Side-chain swaps in a nanobody modelled against a cupin domain

The starting design is a 126-residue nanobody set against the strands and loops of a cupin type-2 domain-containing protein from the Bacteroidota/Chlorobiota group. Every structure here is a prediction, and every binding outcome is inferred from those structures without measurement.

Target sequence: MKTIIKAQALDEKYFEEDCFITEILNSRESPELSVSKARVEPGVTTILHRLKDTDEKYYILTGIGEMEIDRKRVGEVRSGDFVIIPKNATQRIKNIGTDDLVFLCICFPRFTIENYIEVKE

Starting nanobody sequence: QVQLVESGGGLVQAGDSLRLSCAASGRTDRIRRTAWFRQAPGKEREFVAAIHRNGRVIYYADSVRGRFTISKDNAKNTVNLRMNSLKSEDTAIYYCAAVTRVGFDDYGQESKYDYWGQGTQVTVSS

Computed backbone of the complex, before any changes:
Amino acid sequence: MKTIIKAQALDEKYFEEDCFITEILNSRESPELSVSKARVEPGVTTILHRLKDTDEKYYILTGIGEMEIDRKRVGEVRSGDFVIIPKNATQRIKNIGTDDLVFLCICFPRFTIENYIEVKE
Amino acid sequence: QVQLVESGGGLVQAGDSLRLSCAASGRTDRIRRTAWFRQAPGKEREFVAAIHRNGRVIYYADSVRGRFTISKDNAKNTVNLRMNSLKSEDTAIYYCAAVTRVGFDDYGQESKYDYWGQGTQVTVSS
């Protein structure tokens, strides 16, 4: 098992949530937790979704977001803020700034596509 | 079920332009990404270009960047490939493909595409 994951070895990919994702740690060998970096372009709101049986945390690296949890706007978030999203809760975030909104997504257990559920407004 | 039909292929001279069209029918509301692939004689099928359903996220193979333009017309359920400055190396059967499953954007991996057209031949003579 690697003990250092180098940033330059990671690829950013577009995800259906209208954001760009870099998976930092997400493997079957580490099922308890995954870590991704998300980048949301100015003015974009991510698609409303929930993660089945998965707790998620956001740690905001840069930018300004407006957070919605369980269909309620819960406030602004900015660099250094930590967002707690209970399992099964709906979520989306809007980049209300002029620069990219960048944050870590930390999932317990690890994120899987099978647990990603797009929710209609 | 999604059905894809390519059109616009033909015989052209090097330097010419050509426009391919991919018409989608059936459950087109489920299409998340549409792509063009091509297969030259004796070679593996390769990625050419892709466009996301939002029309904003677009990818090109390095060999066609700057010469080819992918676009979509939502009203007609078509995705078009405008090919400029054609070279003999562009000679291939061009295939339209679509993804309907949720996932990361593995745009260049043909195994990720659920639906395929029959292909249209493009031949570029010198």

Residues are numbered sequentially along each chain, without an antibody numbering scheme. In the binder's CDR3, Phe104 lies against target Lys13, Phe15, Ile21, Glu23, Phe111 and Ile113, and Val102 meets target Phe15 and Tyr116. Binder Asp105 forms a backbone-to-backbone hydrogen bond with target Tyr14, and binder Asp106 pairs with target Lys13. From CDR2, His52, Asn54 and Val57 gather around target Tyr14. Binder Arg32, Arg53 and Arg56 form salt bridges to target glutamates. All swaps below are in the binder.

Mutant 1. Valine 57 to tyrosine, glycine 103 to arginine and aspartate 105 to glutamine together decrease predicted affinity. The mutant has no reliable placement on the target, so only the old contacts can be read. Binder Val57 and Asp105 both rest against target Tyr14, while binder Gly103 grazes target Phe15, Glu16 and Ile113. Larger side chains may crowd these sites, but the swaps cannot be judged separately. The starting design remains the running best.

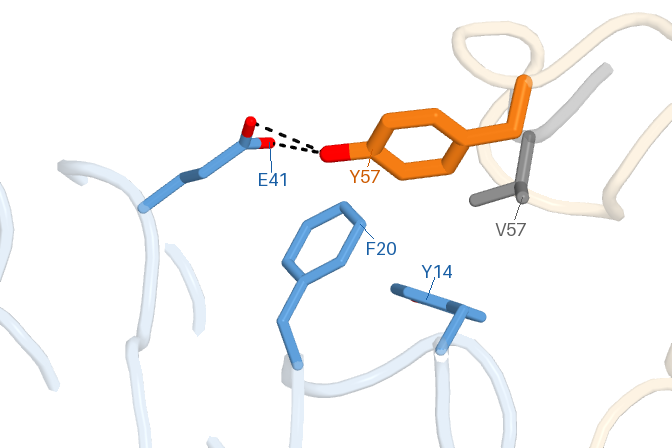
Valine 57 to tyrosine with target Tyr14, Phe20 and Glu41, showing the old side chain in gray, the new one in orange and target residues in blue. The close-ups each come from a single predicted structure, whose polar contacts are dashed; only those that persist from model to model count as bonds in the text.

Mutant 2. With valine 102 to methionine, phenylalanine 104 to methionine and aspartate 106 to lysine, the mutant is predicted to bind less favorably than the running best. Its position on the target is uncertain. Flexible methionines replace the residues flanking target Phe15, and a positive charge replaces the partner of target Lys13. Looser packing and charge repulsion are both plausible causes.

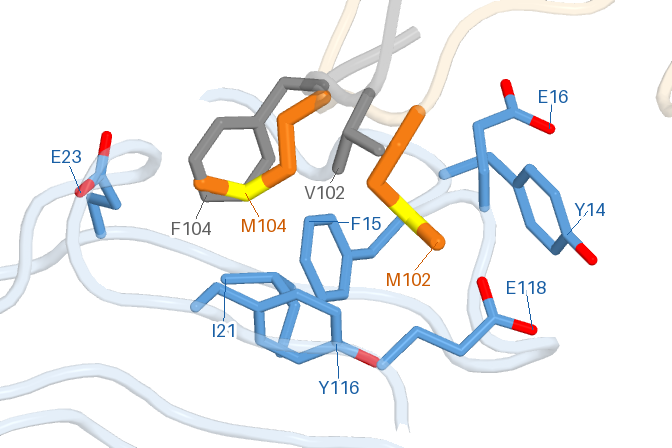
Phenylalanine 104 and valine 102 to methionine, with target Phe15, Ile21, Glu23 and Tyr116 among the residues drawn.

Mutant 3. All told, arginine 53 to isoleucine, valine 102 to phenylalanine and aspartate 105 to proline give weaker predicted binding. No dependable complex emerges. Isoleucine cannot keep the salt bridge to target Glu118, and phenylalanine may be too large beside target Phe15 and Tyr116. Proline lacks an amide hydrogen and restricts the backbone, which could disturb the pairing with target Tyr14.

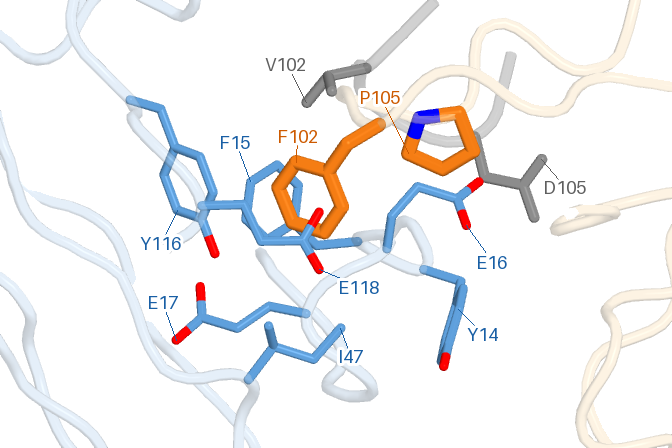
Valine 102 to phenylalanine and aspartate 105 to proline, near target Tyr14, Phe15, Glu16 and Tyr116.

Mutant 4. Glycine 103 to isoleucine with phenylalanine 104 to valine lowers computed affinity. The docking is again unresolved. Valine is probably too short to span the patch that binder Phe104 covers from target Ile21 to Ile113, and a branched residue at 103 may hinder the loop's approach.

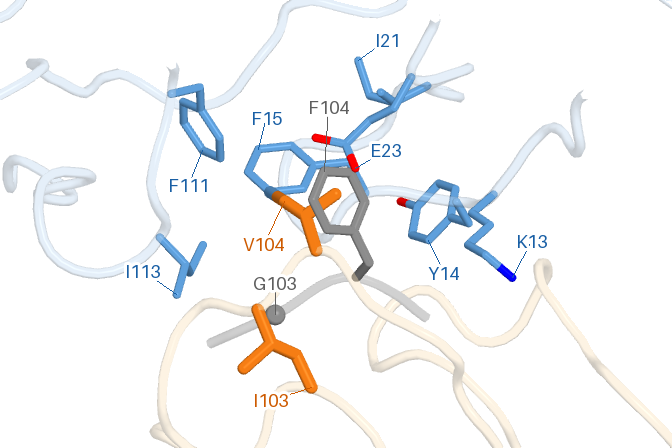
Phenylalanine 104 to valine and glycine 103 to isoleucine, near target Phe15, Ile21, Phe111 and Ile113.

Mutant 5. The mutant carrying arginine 32 to asparagine, phenylalanine 104 to leucine and aspartate 106 to glutamate is predicted to bind less favorably than the running best. It settles into no trustworthy arrangement. Asparagine gives up the CDR1 charge that pairs with target Glu16 and Glu118, and leucine lacks the flat ring that lies beside target Phe15. Glutamate preserves the charge facing target Lys13, making it the mildest swap chemically.

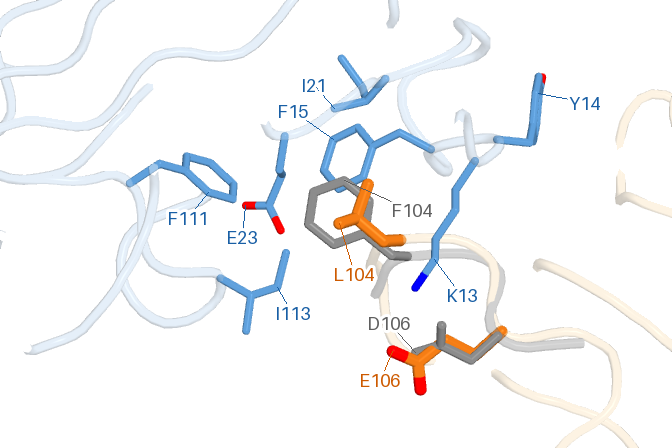
Phenylalanine 104 to leucine and aspartate 106 to glutamate, near target Lys13, Phe15, Ile21 and Phe111.

Mutant 6. Taken together, glycine 103 to phenylalanine, aspartate 105 to tyrosine and aspartate 106 to leucine are predicted to weaken binding. The model cannot place this binder with confidence, although it keeps Phe104. New rings on either side of that residue may crowd target Tyr14 and Phe15, and leucine cannot form the salt bridge to target Lys13.

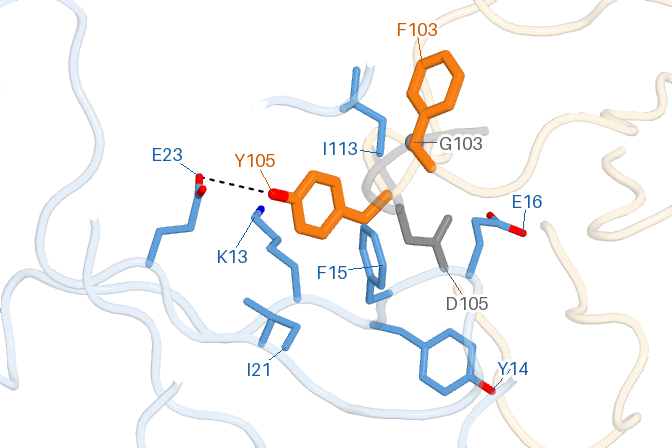
Aspartate 105 to tyrosine and glycine 103 to phenylalanine, near target Lys13, Tyr14, Phe15 and Ile113.

Mutant 7. Valine 57 to alanine, tyrosine 59 to serine and phenylalanine 104 to leucine decrease expected affinity. No clear binding geometry results. Binder Val57 lies against target Tyr14 and binder Tyr59 just brushes it, so shrinking both probably strips cover from that ring while leucine thins the CDR3 contact.

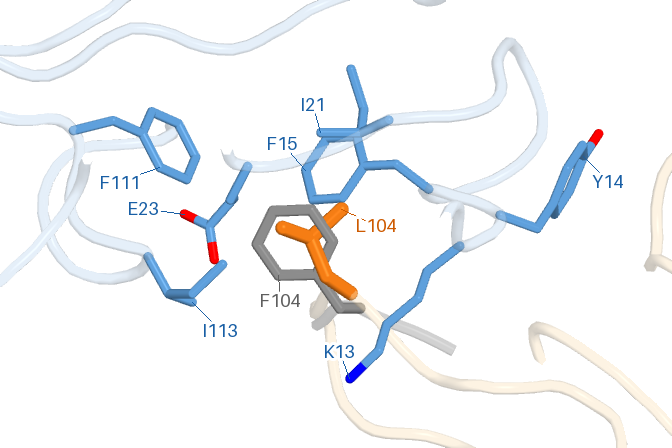
Phenylalanine 104 to leucine, with target Phe15, Ile21, Phe111 and Ile113 among the residues drawn.

Mutant 8. With phenylalanine 104 to tyrosine and aspartate 106 to glutamate, the mutant is expected to bind about as favorably as the running best. Binder Tyr104 stays against target Lys13, Phe15, Ile21 and Glu23. It gains a hydrogen bond to Glu23 but loses touch with Phe111 and Ile113, so a polar gain may offset a nonpolar loss. Binder Glu106 keeps the salt bridge to target Lys13. Neither swap is carried forward.

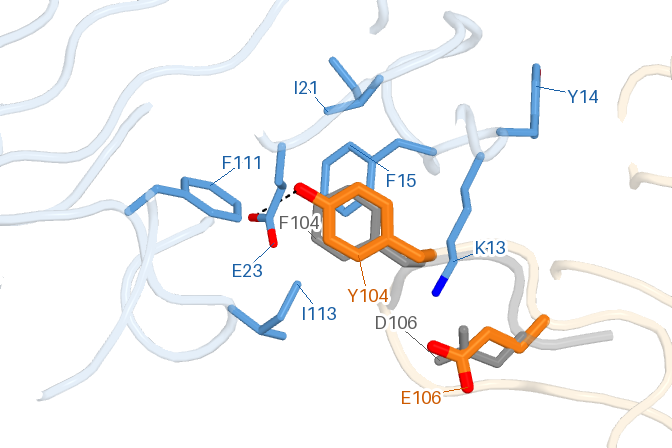
Phenylalanine 104 to tyrosine and aspartate 106 to glutamate, near target Lys13, Phe15, Ile21 and Glu23.

Mutant 9. Overall, arginine 53 to leucine, glycine 103 to proline and phenylalanine 104 to isoleucine make modelled binding weaker. The complex is poorly defined. The swaps remove the charge facing target Glu118, stiffen CDR3 and take away the ring beside target Phe15. Any of these could account for the result.

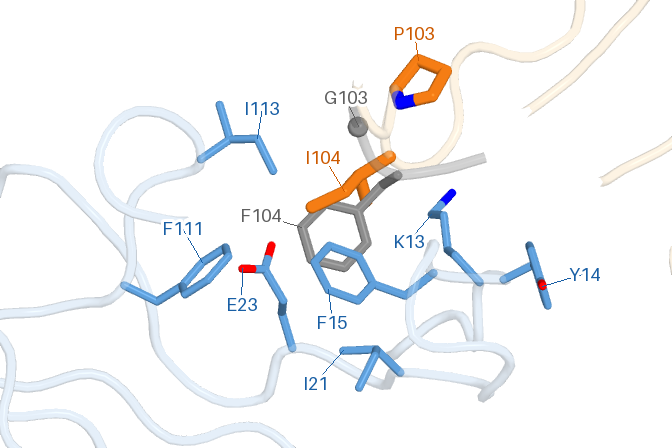
Phenylalanine 104 to isoleucine and glycine 103 to proline, near target Phe15, Ile21, Phe111 and Ile113.

Mutant 10. Arginine 56 to leucine with phenylalanine 104 to methionine reduces predicted affinity. The binder finds no convincing seat, and leucine cannot replace the salt bridge to target Glu41. Every nonaromatic replacement at 104 so far accompanies a lost placement, whereas tyrosine is tolerated. This suggests a preference for a ring, though no mutant changes that position alone.

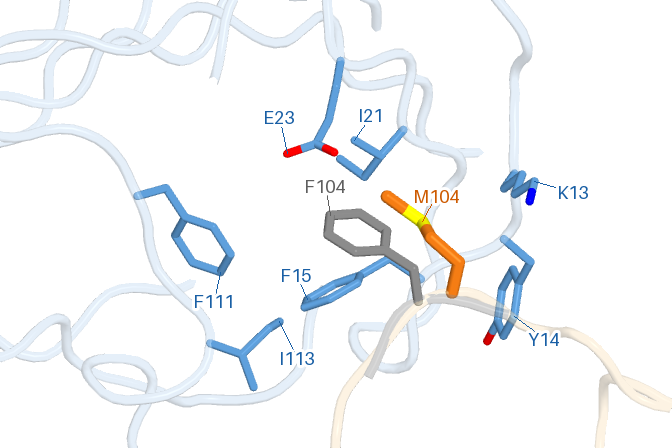
Phenylalanine 104 to methionine, near target Phe15, Ile21, Glu23 and Phe111.

Mutant 11. The mutant carrying asparagine 54 to proline and glycine 103 to aspartate is predicted to bind far more favorably than the running best. Binder residue 54 trades a hydrogen bond to target Tyr14 for nonpolar contact with it, and proline may also steady the CDR2 turn. Binder Asp103, like the glycine, only skims target Phe15, Glu16 and Ile113. Elsewhere, binder Arg56 gains a salt bridge to target Asp18, Val57 reaches target Phe20, and Val102 reaches target Ile113. These additions suggest a closer overall fit. Both swaps enter the running best.

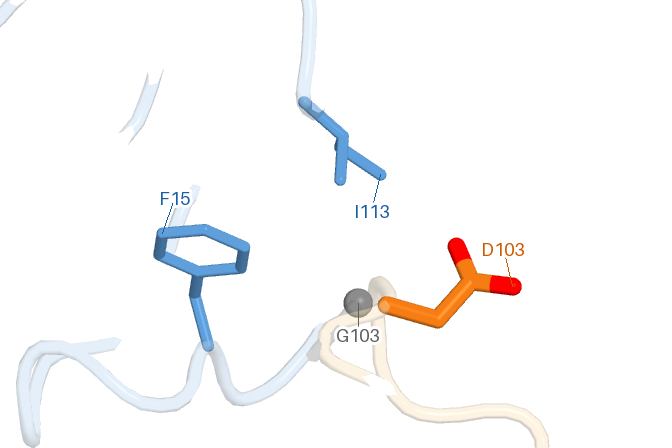
Glycine 103 to aspartate, with target Phe15 and Ile113.

Mutant 12. All told, arginine 32 to tyrosine, valine 102 to isoleucine and aspartate 103 to glycine give stronger predicted binding. Binder Tyr32 remains against target Glu16 but forgoes the salt bridge to Glu118. Binder Ile102 keeps target Phe15 and Tyr116 and exchanges Ile113 for Glu16, while binder Phe104 loses contact with target Lys13. These trades do not clearly explain the gain. The return to Gly103 shows that aspartate is dispensable in this setting and hints that Pro54 matters more in mutant 11. All three swaps are kept.

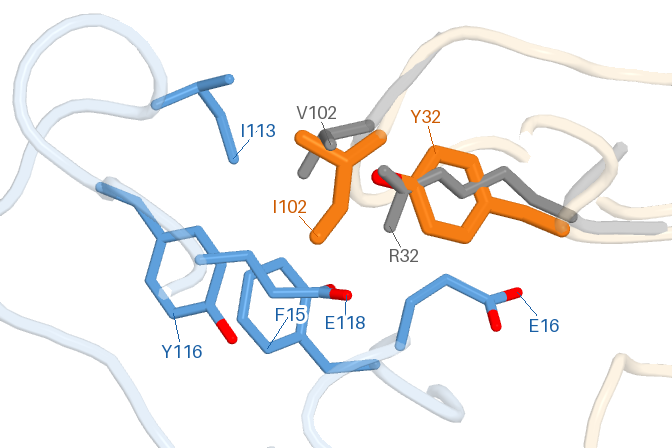
Valine 102 to isoleucine and arginine 32 to tyrosine, near target Phe15, Glu16, Tyr116 and Glu118.

Mutant 13. Valine 57 to isoleucine with glycine 108 to glutamate increases computed affinity. Binder Ile57 touches the same target rings as the valine, Tyr14 and Phe20, and its extra carbon may fill the space between them better. Binder residue 108 makes no lasting target contact before or after, so any effect there is probably indirect. The contacts do not settle which swap helps, and both join the running best.

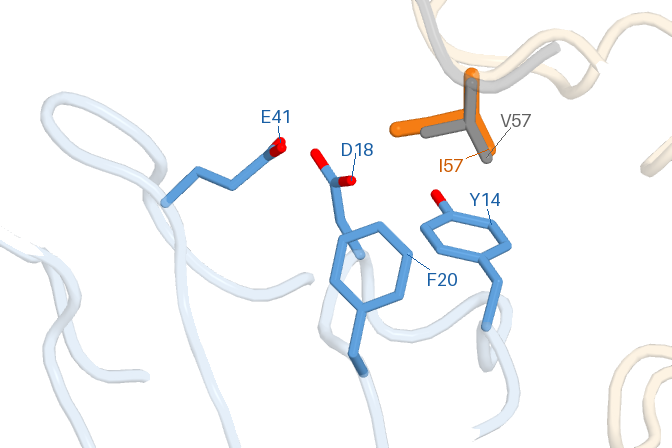
Valine 57 to isoleucine, with target Tyr14, Asp18, Phe20 and Glu41.

Mutant 14. With isoleucine 57 to leucine and aspartate 105 to tyrosine, the mutant is predicted to bind far less favorably than the running best. Binder Leu57 still meets target Tyr14 and Phe20. Binder Tyr105, however, loses the backbone hydrogen bond and side-chain contact with Tyr14 and lies against target Glu16 instead. Binder His52 and Arg53 lose their hydrogen bonds to Glu16, Phe104 leaves target Glu23, and binder Arg27 nears the like-charged target Lys120. Binder Tyr32 gains contact and a hydrogen bond with target Glu118, apparently too little to compensate. The pattern suggests that bulk at 105 displaces the interface, although leucine may contribute. Both swaps are dropped.

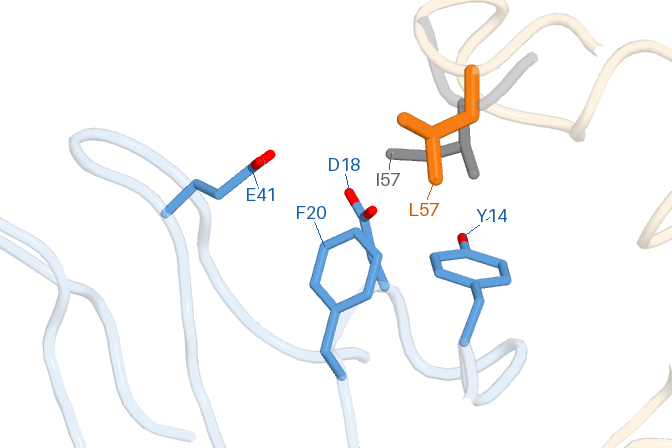
Isoleucine 57 to leucine, with target Tyr14, Asp18, Phe20 and Glu41.

Mutant 15. On balance, arginine 30 to serine, aspartate 105 to glycine and aspartate 106 to glutamate leave predicted binding about the same. Binder residue 30 has no persistent target contact in either form. Binder Gly105 keeps the backbone hydrogen bond to target Tyr14, suggesting that this bond matters more than the side chain. Binder Glu106 no longer holds target Lys13, Arg53 loses its hydrogen bond to the target Glu16 backbone, and Phe104 leaves target Phe111. New contacts may offset these losses: binder Tyr32 hydrogen-bonds to target Glu118, Arg33 pairs with target Glu16, and Pro54 touches target Asp18. The running best is unchanged.

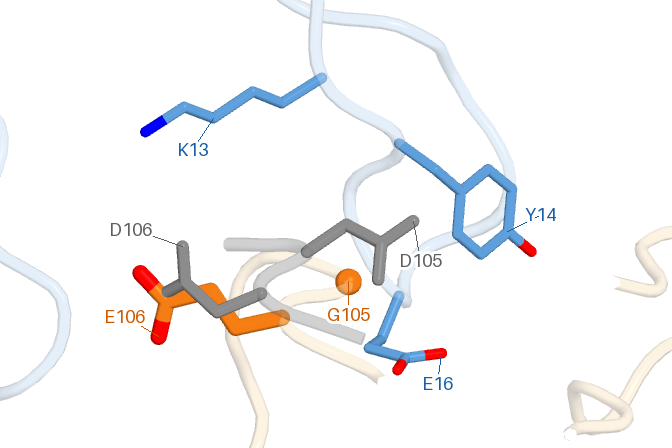
Aspartate 105 to glycine and aspartate 106 to glutamate, with target Lys13, Tyr14 and Glu16.

The best design overall is mutant 13, which has a confidently modelled interface and is predicted to bind far better than the start. It carries arginine 32 to tyrosine, asparagine 54 to proline, valine 57 to isoleucine, valine 102 to isoleucine and glycine 108 to glutamate.

Final nanobody sequence: QVQLVESGGGLVQAGDSLRLSCAASGRTDRIYRTAWFRQAPGKEREFVAAIHRPGRIIYYADSVRGRFTISKDNAKNTVNLRMNSLKSEDTAIYYCAAVTRIGFDDYEQESKYDYWGQGTQVTVSS

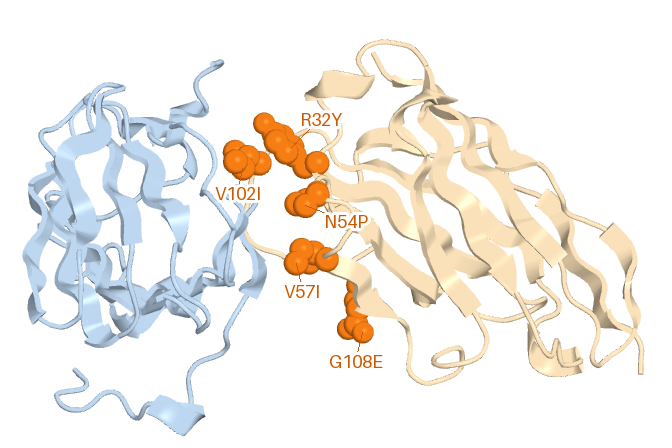
The whole final complex, with the target in pale blue, the binder in pale orange and side chains that differ from the start as orange spheres.

For this target, the predictions favor an aromatic ring at binder 104, spread over target Phe15, Ile21, Phe111 and Ile113, with isoleucine at 102 beside target Phe15 and Tyr116. They favor compact nonpolar cover for target Tyr14 and Phe20 from binder Pro54 and Ile57, and a small residue at 105 that preserves the backbone bond to Tyr14. The acidic surface is met by binder His52 and Tyr32 at target Glu16, Arg53 at Glu16 and Glu118, and Arg56 at Asp18 and Glu41. Binder Asp106 complements target Lys13, though that pairing appears negotiable. The predictions disfavor nonaromatic residues at 104, bulk or proline at 103 and 105, and nonpolar replacements for Arg53 and Arg56. Because every mutant combines swaps, each of these preferences remains an inference.